# Fitting a minibinder to a Streptomyces GGDEF domain

The surface covered by the binder combines a stretch of β-sheet, the helices on either side and their connecting loops. It offers hydrophobic side chains, exposed backbone and scattered charges. The target is a GGDEF domain-containing protein from Streptomyces, possibly just one domain of it, and the binder has 66 residues.

Target sequence: MGDSHTHGLAVLFFALRDFKAINTRFGHDAGDGVLVEVARRLGEAVRDGDTVARYGGDEFVVLADGLDAAGAHTAAVWMQDRIHLPIPLGDQTVRMHAGVGIAWAQCGTAPADILRAARGFSS

Starting binder: MIEELRKELIKNGEKRLKERGEPFVRVIRRDGKLYFYVIFPDGTVYLEDENGNKISEEEAEALFAQ

Predicted starting complex, target first:
């Protein structure tokens, strides 16, 4: 159990399911548009001081300060639901599904280990 | 200490994408507006506002120098 002396930083790891199919069906420019929209939706859900960053072709990380365990899970579900809303793509829409994993960063833990833990739960 | 962990995680992400030859994308909130911060593997930096308007590397550096 983490305690208050670490001030736990919640690391939310999002991985888009089937993103390759978007590039295949609509081209890479459309795929880039989907990634930008996902980043925008995640950015709208965070506050100043929180971070949204792309960590791979279809992977995003949200670094959220000041959330307890219940708050982090609520935020993760909320963000996941935002990503699932239809994304405009020209005259059509597409729906993306994202897995989300949550880990808490503790002082002294290597960033790679924190991200690996969060990624391990994103399904 | 949380600020240090955040910086380490961001640096890790930048390194990962540079090694993959892919752009690193970060969302930045400044004065209530969202900006999309993009760092290419060659170190070139682009900033786009929430409306998709591109901001030059020089302007991006000025925004972060304040």

Structures and outcomes are all computed, not measured: changes in binding reflect how a model judges each variant's interface. Each step makes substitutions in the reference, the best binder so far, and is compared with it.

## Contacts from the binder's helix and strands

Problem: What happens with phenylalanine in place of Met1 and histidine in place of Arg29?

Solution: The variant is expected to be a weaker binder. In the reference, Met1 touches target Cys107, while Arg29 forms a salt bridge with target Asp48 and a hydrogen bond to the backbone of Val46. Histidine, shorter and mostly neutral, may be a poor stand-in, but the model cannot place this variant reliably, and neither substitution is isolated.

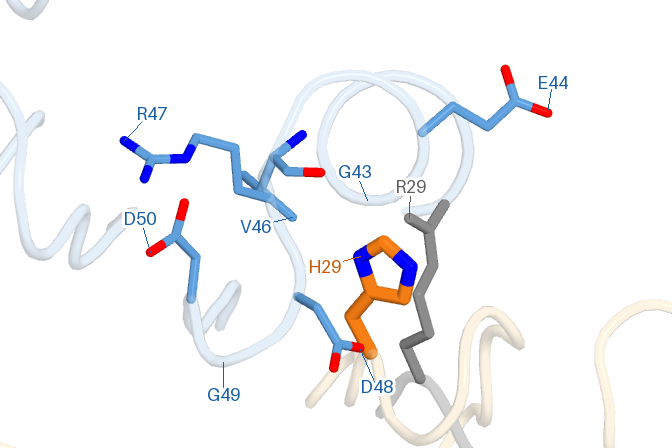
Histidine in place of Arg29 near target Val46 and Asp48, with the old side chain gray, the new one orange and target residues blue. Dashes in these pictures mark polar contacts in a single prediction; a bond that most other predictions lack is treated as absent in the text.

Problem: How does the binder fare with asparagine in place of Leu9 and tyrosine in place of Pro23?

Solution: It is expected to be a much weaker binder. Binder Leu9 lies against target Leu63, Pro111 and Leu115, and Pro23 makes a backbone hydrogen bond to target Arg54. Polar asparagine plausibly suits that greasy patch badly, though tyrosine may contribute, and the variant's pose is too uncertain to interpret.

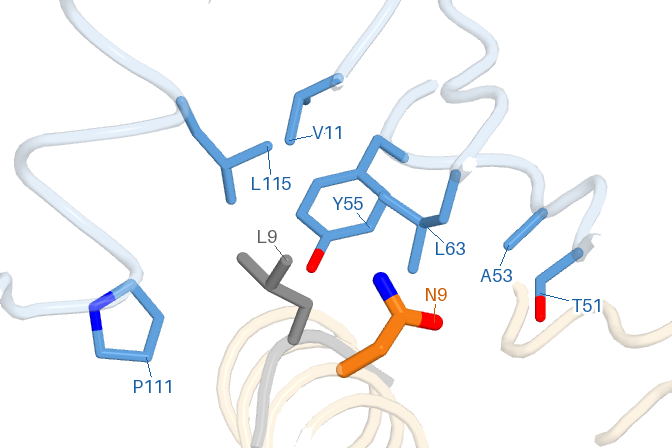
Asparagine in place of Leu9, overlaid on the reference pose near target Leu63, Pro111 and Leu115.

Problem: What follows from arginine in place of Leu34 and aspartate in place of Glu50?

Solution: A weaker binder is expected. Arg34 keeps leucine's packing on target Gly43 and Glu44, adding a salt bridge to Glu44 and a hydrogen bond to the backbone of Arg40. The shorter Asp50 loses glutamate's backbone hydrogen bond with target Arg40. That loss may matter, but the two effects cannot be separated.

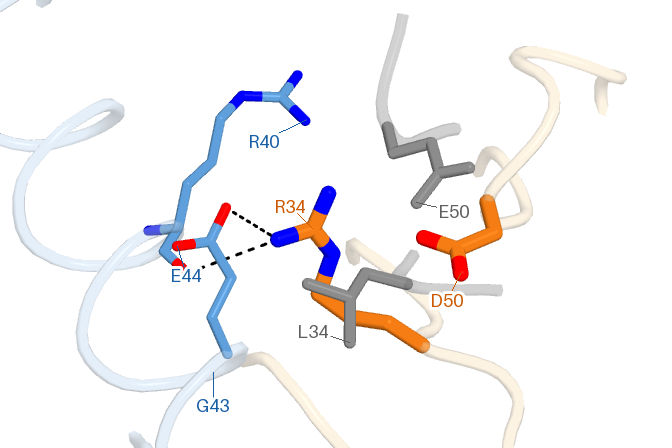
Arginine in place of Leu34 and aspartate in place of Glu50, beside target Arg40, Gly43 and Glu44.

Problem: And with leucine in place of Asn12 and methionine in place of Leu34?

Solution: This is expected to be about as strong a binder as the reference. Asn12 only grazes the target, whereas Leu12 meets its Pro111, Ala112 and Leu115. Met34 stays on target Gly43 and trades Glu44 for Arg40. The added hydrophobic contact brings no net benefit, and the starting design remains the reference.

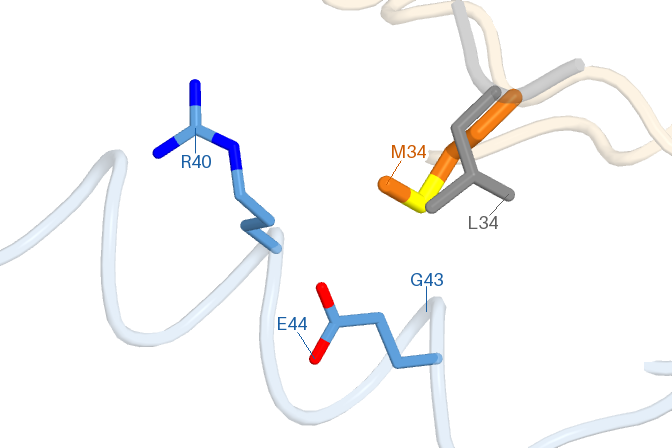
Methionine in place of Leu34, beside target Arg40, Gly43 and Glu44.

## The ends of the binder's helix and the second strand

Problem: What is the effect of phenylalanine in place of Ile2 and isoleucine in place of Pro23?

Solution: The result is expected to be a stronger binder. Ile2 touches target Leu9 and Asp65, while the larger Phe2 spreads across target Gly8, Leu9, Ala105 and Gln106. Ile23 preserves the backbone hydrogen bond to target Arg54 and adds packing on Asp32 and Leu35. Either gain in buried surface could be responsible. Both substitutions enter the new reference.

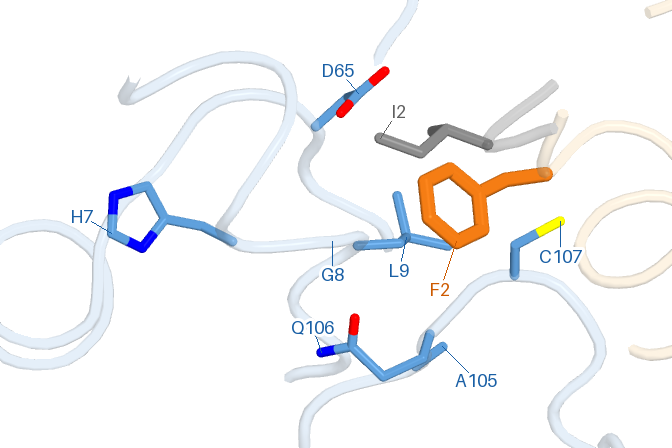
Phenylalanine in place of Ile2, near target Gly8, Leu9, Ala105 and Gln106.

Problem: What comes of asparagine in place of Glu8, together with methionine in place of Leu34?

Solution: Expected binding is essentially unchanged. Asn8 largely withdraws from target Pro111, which glutamate touches, and Met34 covers target Gly43 and Glu44 as leucine does. Binder Arg29 also loses its salt bridge to target Asp48, suggesting that this pairing is not indispensable. The reference stays.

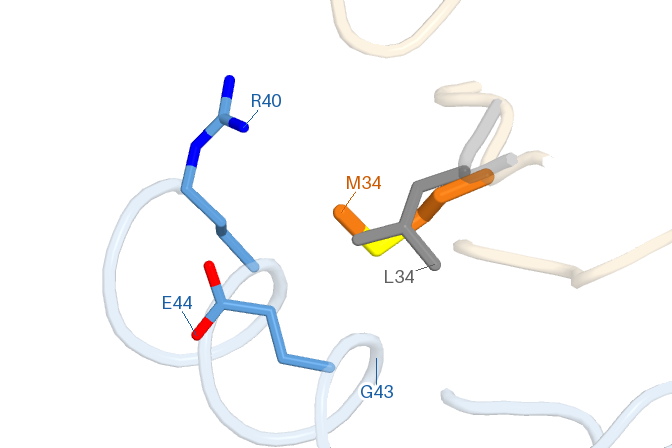
Methionine in place of Leu34, near target Gly43 and Glu44.

Problem: What does asparagine in place of Glu22 do on its own?

Solution: It gives what is expected to be a weaker binder. Glu22 forms a salt bridge with target Arg54, but the shorter, neutral asparagine only brushes Arg54 and Gly57. Losing the complementary charge is the likely cause.

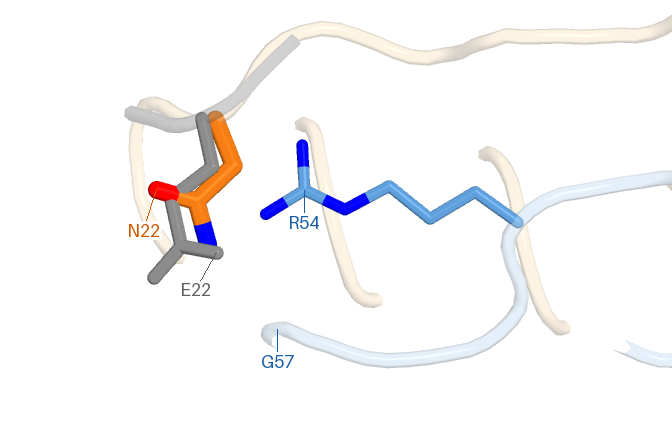
Asparagine in place of Glu22, near target Arg54 and Gly57.

## The paired strand and its surroundings

Problem: How do isoleucine in place of Val27 and lysine in place of Asp31 affect the design?

Solution: This variant is expected to be a far weaker binder. Like valine, Ile27 rests on target Ala39 and pairs its backbone with Val52. Lys31 keeps the backbone hydrogen bond to target Asp48 and removes a close approach of negative charges. Binder Arg29 loses its salt bridge, but that also happens harmlessly in the other variant noted above, so the contacts do not explain the drop.

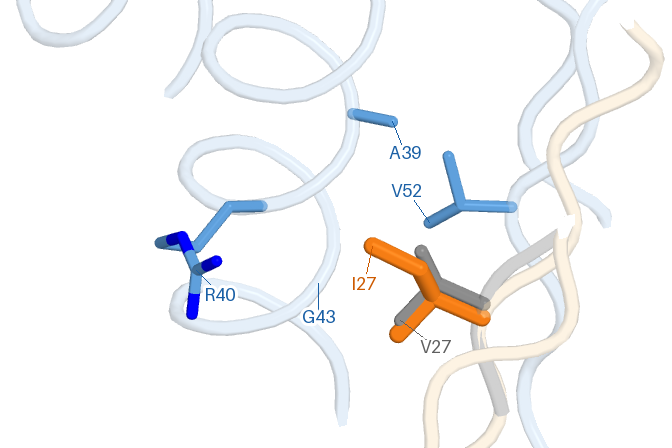
Isoleucine in place of Val27, near target Ala39 and Val52.

Problem: What about tryptophan in place of Gly13?

Solution: The design is then expected to be a weaker binder. Glycine scarcely contacts the target, while tryptophan reaches its Ala53, Tyr55, Val61, Leu63 and Leu115. However, binder Met1, Leu5 and Ile10 each lose a contact. The large ring may prop the helix out of its preferred seat.

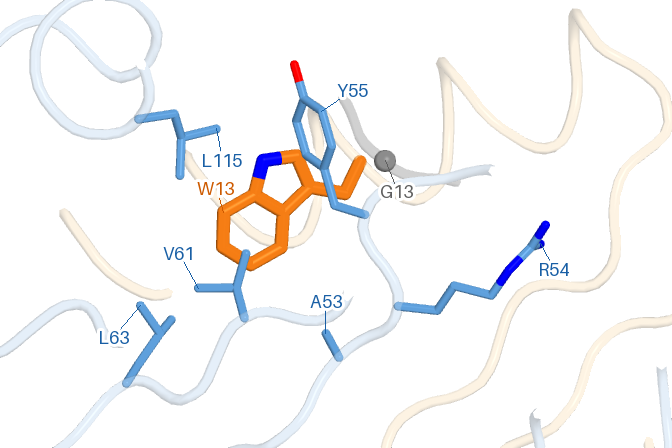
Tryptophan in place of Gly13, among target Ala53, Tyr55, Val61, Leu63 and Leu115.

Problem: What results from arginine in place of Glu8 and tryptophan in place of Leu34?

Solution: The binder is expected to be neither stronger nor weaker. Position 8 shifts from target Pro111 to Ala112 and Leu115, and Trp34 adds target Arg40 to leucine's contacts with Gly43 and Glu44. Both positions appear tolerant, perhaps because they lie at the rim, where side chains have room. Neither substitution is kept.

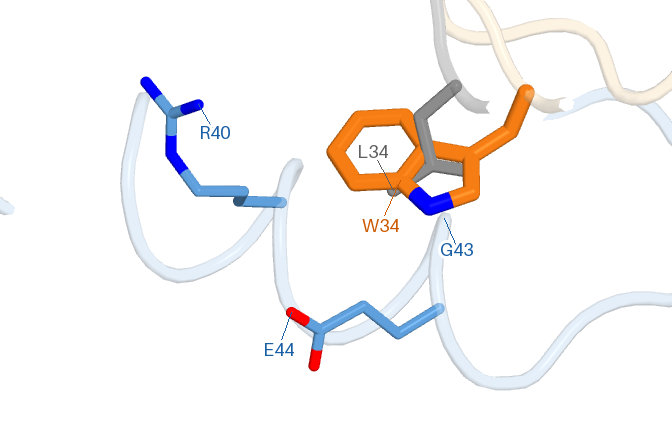
Tryptophan in place of Leu34, against target Arg40, Gly43 and Glu44.

Problem: Where do tyrosine in place of Leu5 and asparagine in place of Phe40 leave the design?

Solution: It is expected to be a comparable binder. Beyond leucine's contact with target Pro111, Tyr5 reaches Ala105, Thr109 and Ile114 and hydrogen-bonds to the Thr109 backbone. Asn40 gives up a marginal contact with target Asp32. The effects may both be small or may cancel, and the reference stands.

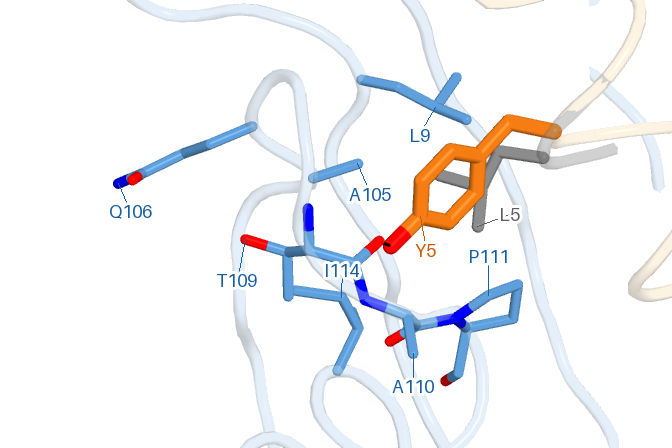
Tyrosine in place of Leu5, near target Ala105, Thr109, Pro111 and Ile114.

Problem: What is the outcome with asparagine in place of Asp31 and lysine in place of Glu50?

Solution: The pair is expected to make a weaker binder. Asn31 retains the backbone hydrogen bond to target Asp48 without aspartate's repulsion. Lys50 gains a backbone hydrogen bond with target Arg40, which glutamate hardly touches in this reference. Lysine's positive charge may sit poorly near that arginine, but the contacts give no clear explanation.

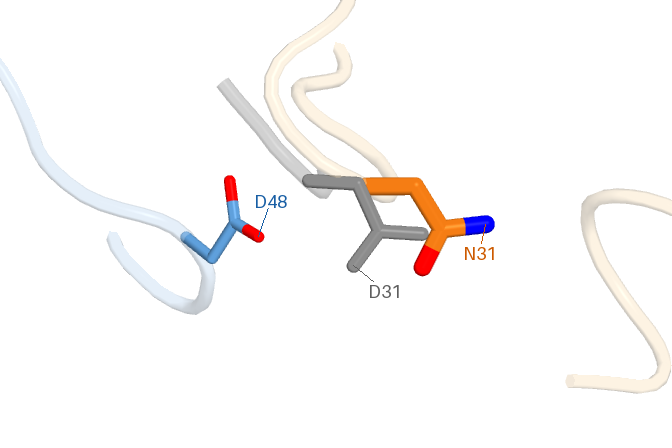
Asparagine in place of Asp31, beside target Asp48.

Problem: How does arginine in place of Val27 play out?

Solution: A weaker binder is the expectation. Backbone pairing with target Val52 survives, but the side chain leaves target Ala39 for Gly43, Val46 and Val52, and the whole pose shifts. Since the other variant with a larger residue here also falls behind, this spot may suit a compact side chain.

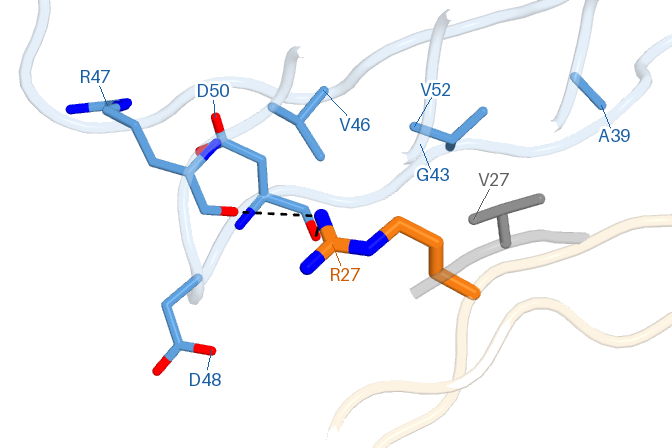
Arginine in place of Val27, near target Ala39, Gly43, Val46 and Val52.

## Around the target's Arg54

Problem: What happens with arginine in place of Glu22?

Solution: This is expected to be a much weaker binder, and the model finds no dependable placement for it. The substitution removes the salt bridge with target Arg54 and introduces a like charge. With neutral asparagine costing less, the pattern suggests a preference for negative charge here.

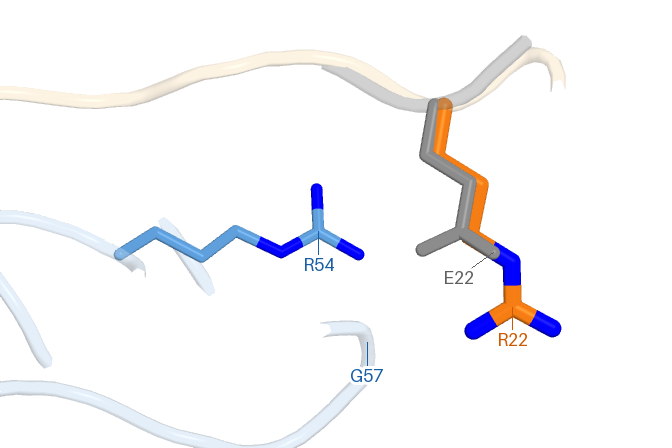
Arginine in place of Glu22, near target Arg54 and Gly57.

Problem: What follows from threonine in place of Phe24 and tyrosine in place of Val25?

Solution: Together they are expected to give a far weaker binder. Phe24 covers target Ala53, whereas Thr24 only skims Arg54. Tyr25 keeps its backbone pairing with target Arg54 and adds packing on Val36 and Arg54, while binder Ile23 loses target Asp32. Losing the phenyl ring, crowding by tyrosine, or both could be responsible.

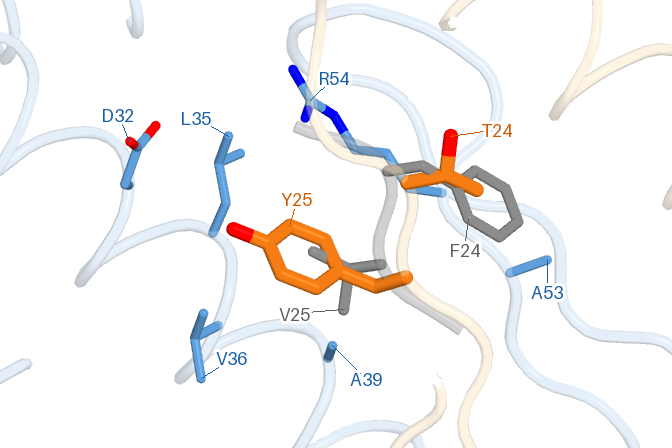
Threonine in place of Phe24 and tyrosine in place of Val25, near target Val36, Ala53 and Arg54.

## Along the binder's helix

Problem: What does glutamate in place of Arg6 do?

Solution: The variant is expected to be about as strong a binder as the reference. Both side chains touch target Leu63, and glutamate also packs on and hydrogen-bonds to Thr51. Charge seems to matter little here, and Arg6 stays.

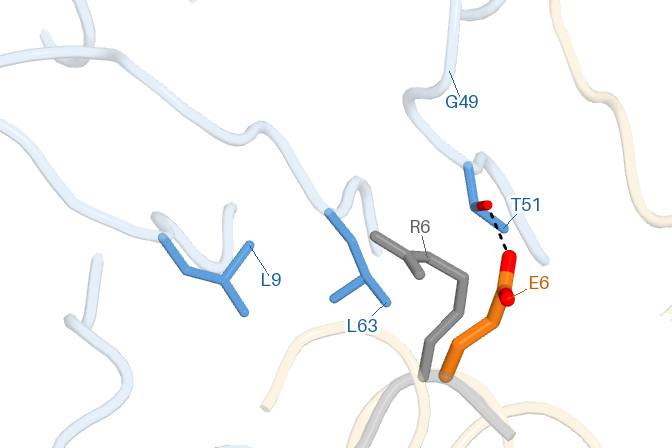
Glutamate in place of Arg6, near target Thr51 and Leu63.

Problem: And methionine in place of Phe2?

Solution: This is expected to be a much stronger binder. Met2 keeps target Leu9, gives up Gly8, Ala105 and Gln106, and reaches Leu63. Binder Met1 moves from target Cys107 to Leu9, Ala105 and Ile114. A flexible, unbranched side chain probably lets the helix tip settle better on the hydrophobic patch. Met2 joins the reference.

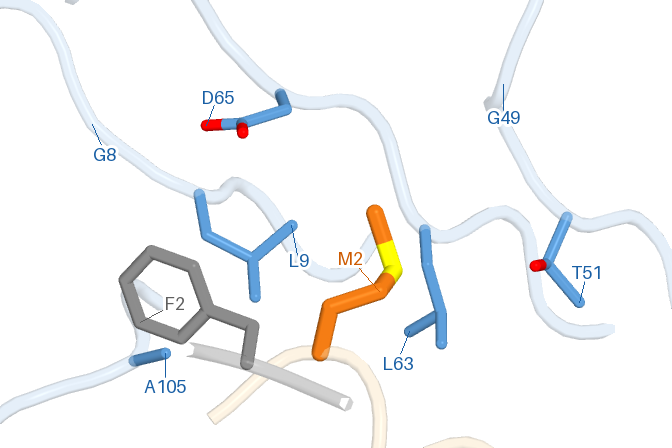
Methionine in place of Phe2, near target Leu9, Leu63 and Ala105.

Problem: What is the effect of asparagine in place of Leu17?

Solution: The variant is expected to be a weaker binder. Leu17 has no lasting target contact in this reference, while Asn17 hydrogen-bonds to both the side chain and backbone of target Arg54. Elsewhere, binder Glu22 regains a salt bridge to Arg54, but Leu5 loses target Val11 and Arg6 loses contacts with target Gly49 and Thr51. Leucine may help support the binder's fold, though the contacts do not settle this.

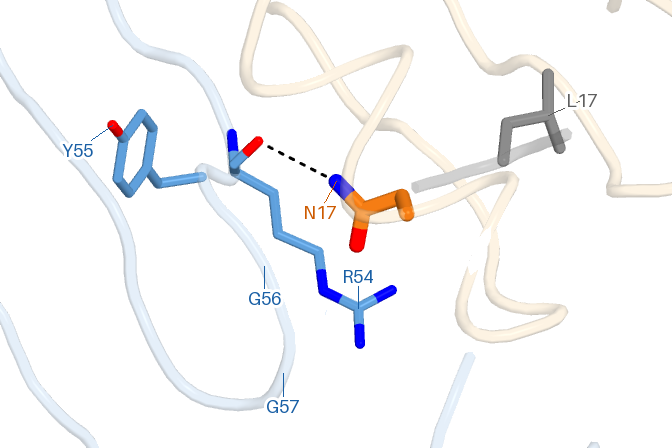
Asparagine in place of Leu17, near target Arg54, Tyr55 and Gly56.

## The whole interface

The best design has methionine in place of the original Ile2 and isoleucine in place of Pro23. Its interface is modelled with confidence, and it is expected to be a much stronger binder than the starting design.

Final binder: MMEELRKELIKNGEKRLKERGEIFVRVIRRDGKLYFYVIFPDGTVYLEDENGNKISEEEAEALFAQ

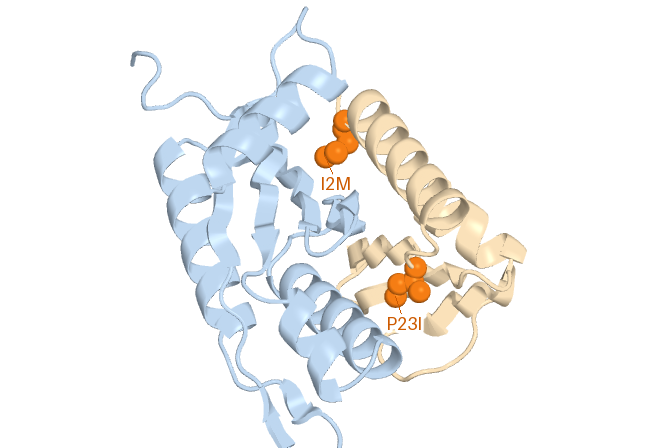
The final complex, with the target pale blue, the binder pale orange and the side chains that differ from the start as orange spheres.

The predictions favor flexible hydrophobic side chains along the binder's helix: Met1, Met2, Leu5 and Leu9 cover the target patch around Leu9, Leu63, Ile114 and Leu115. Methionine at position 2 is the only isolated gain, while position 13 does better as glycine than as tryptophan.

They also favor a strand that pairs with the target's backbone, binder Val25 with Arg54 and binder Val27 with Val52. Compact valines suit it, with Ile23 and Phe24 alongside, although the evidence for positions 23 to 25 comes from paired substitutions.

Among the polar positions, binder Glu22 prefers to stay acidic near target Arg54, even though the final model shows packing there instead of a salt bridge. Arg29, Asp31 and Glu50 are best retained on less direct evidence, while positions 6, 8 and 34 appear permissive. The predictions argue against positive charge at position 22, bulk at 13 or 27, polar replacements for binder Leu17 and probably Leu9, and choosing a substitution merely because it adds contacts.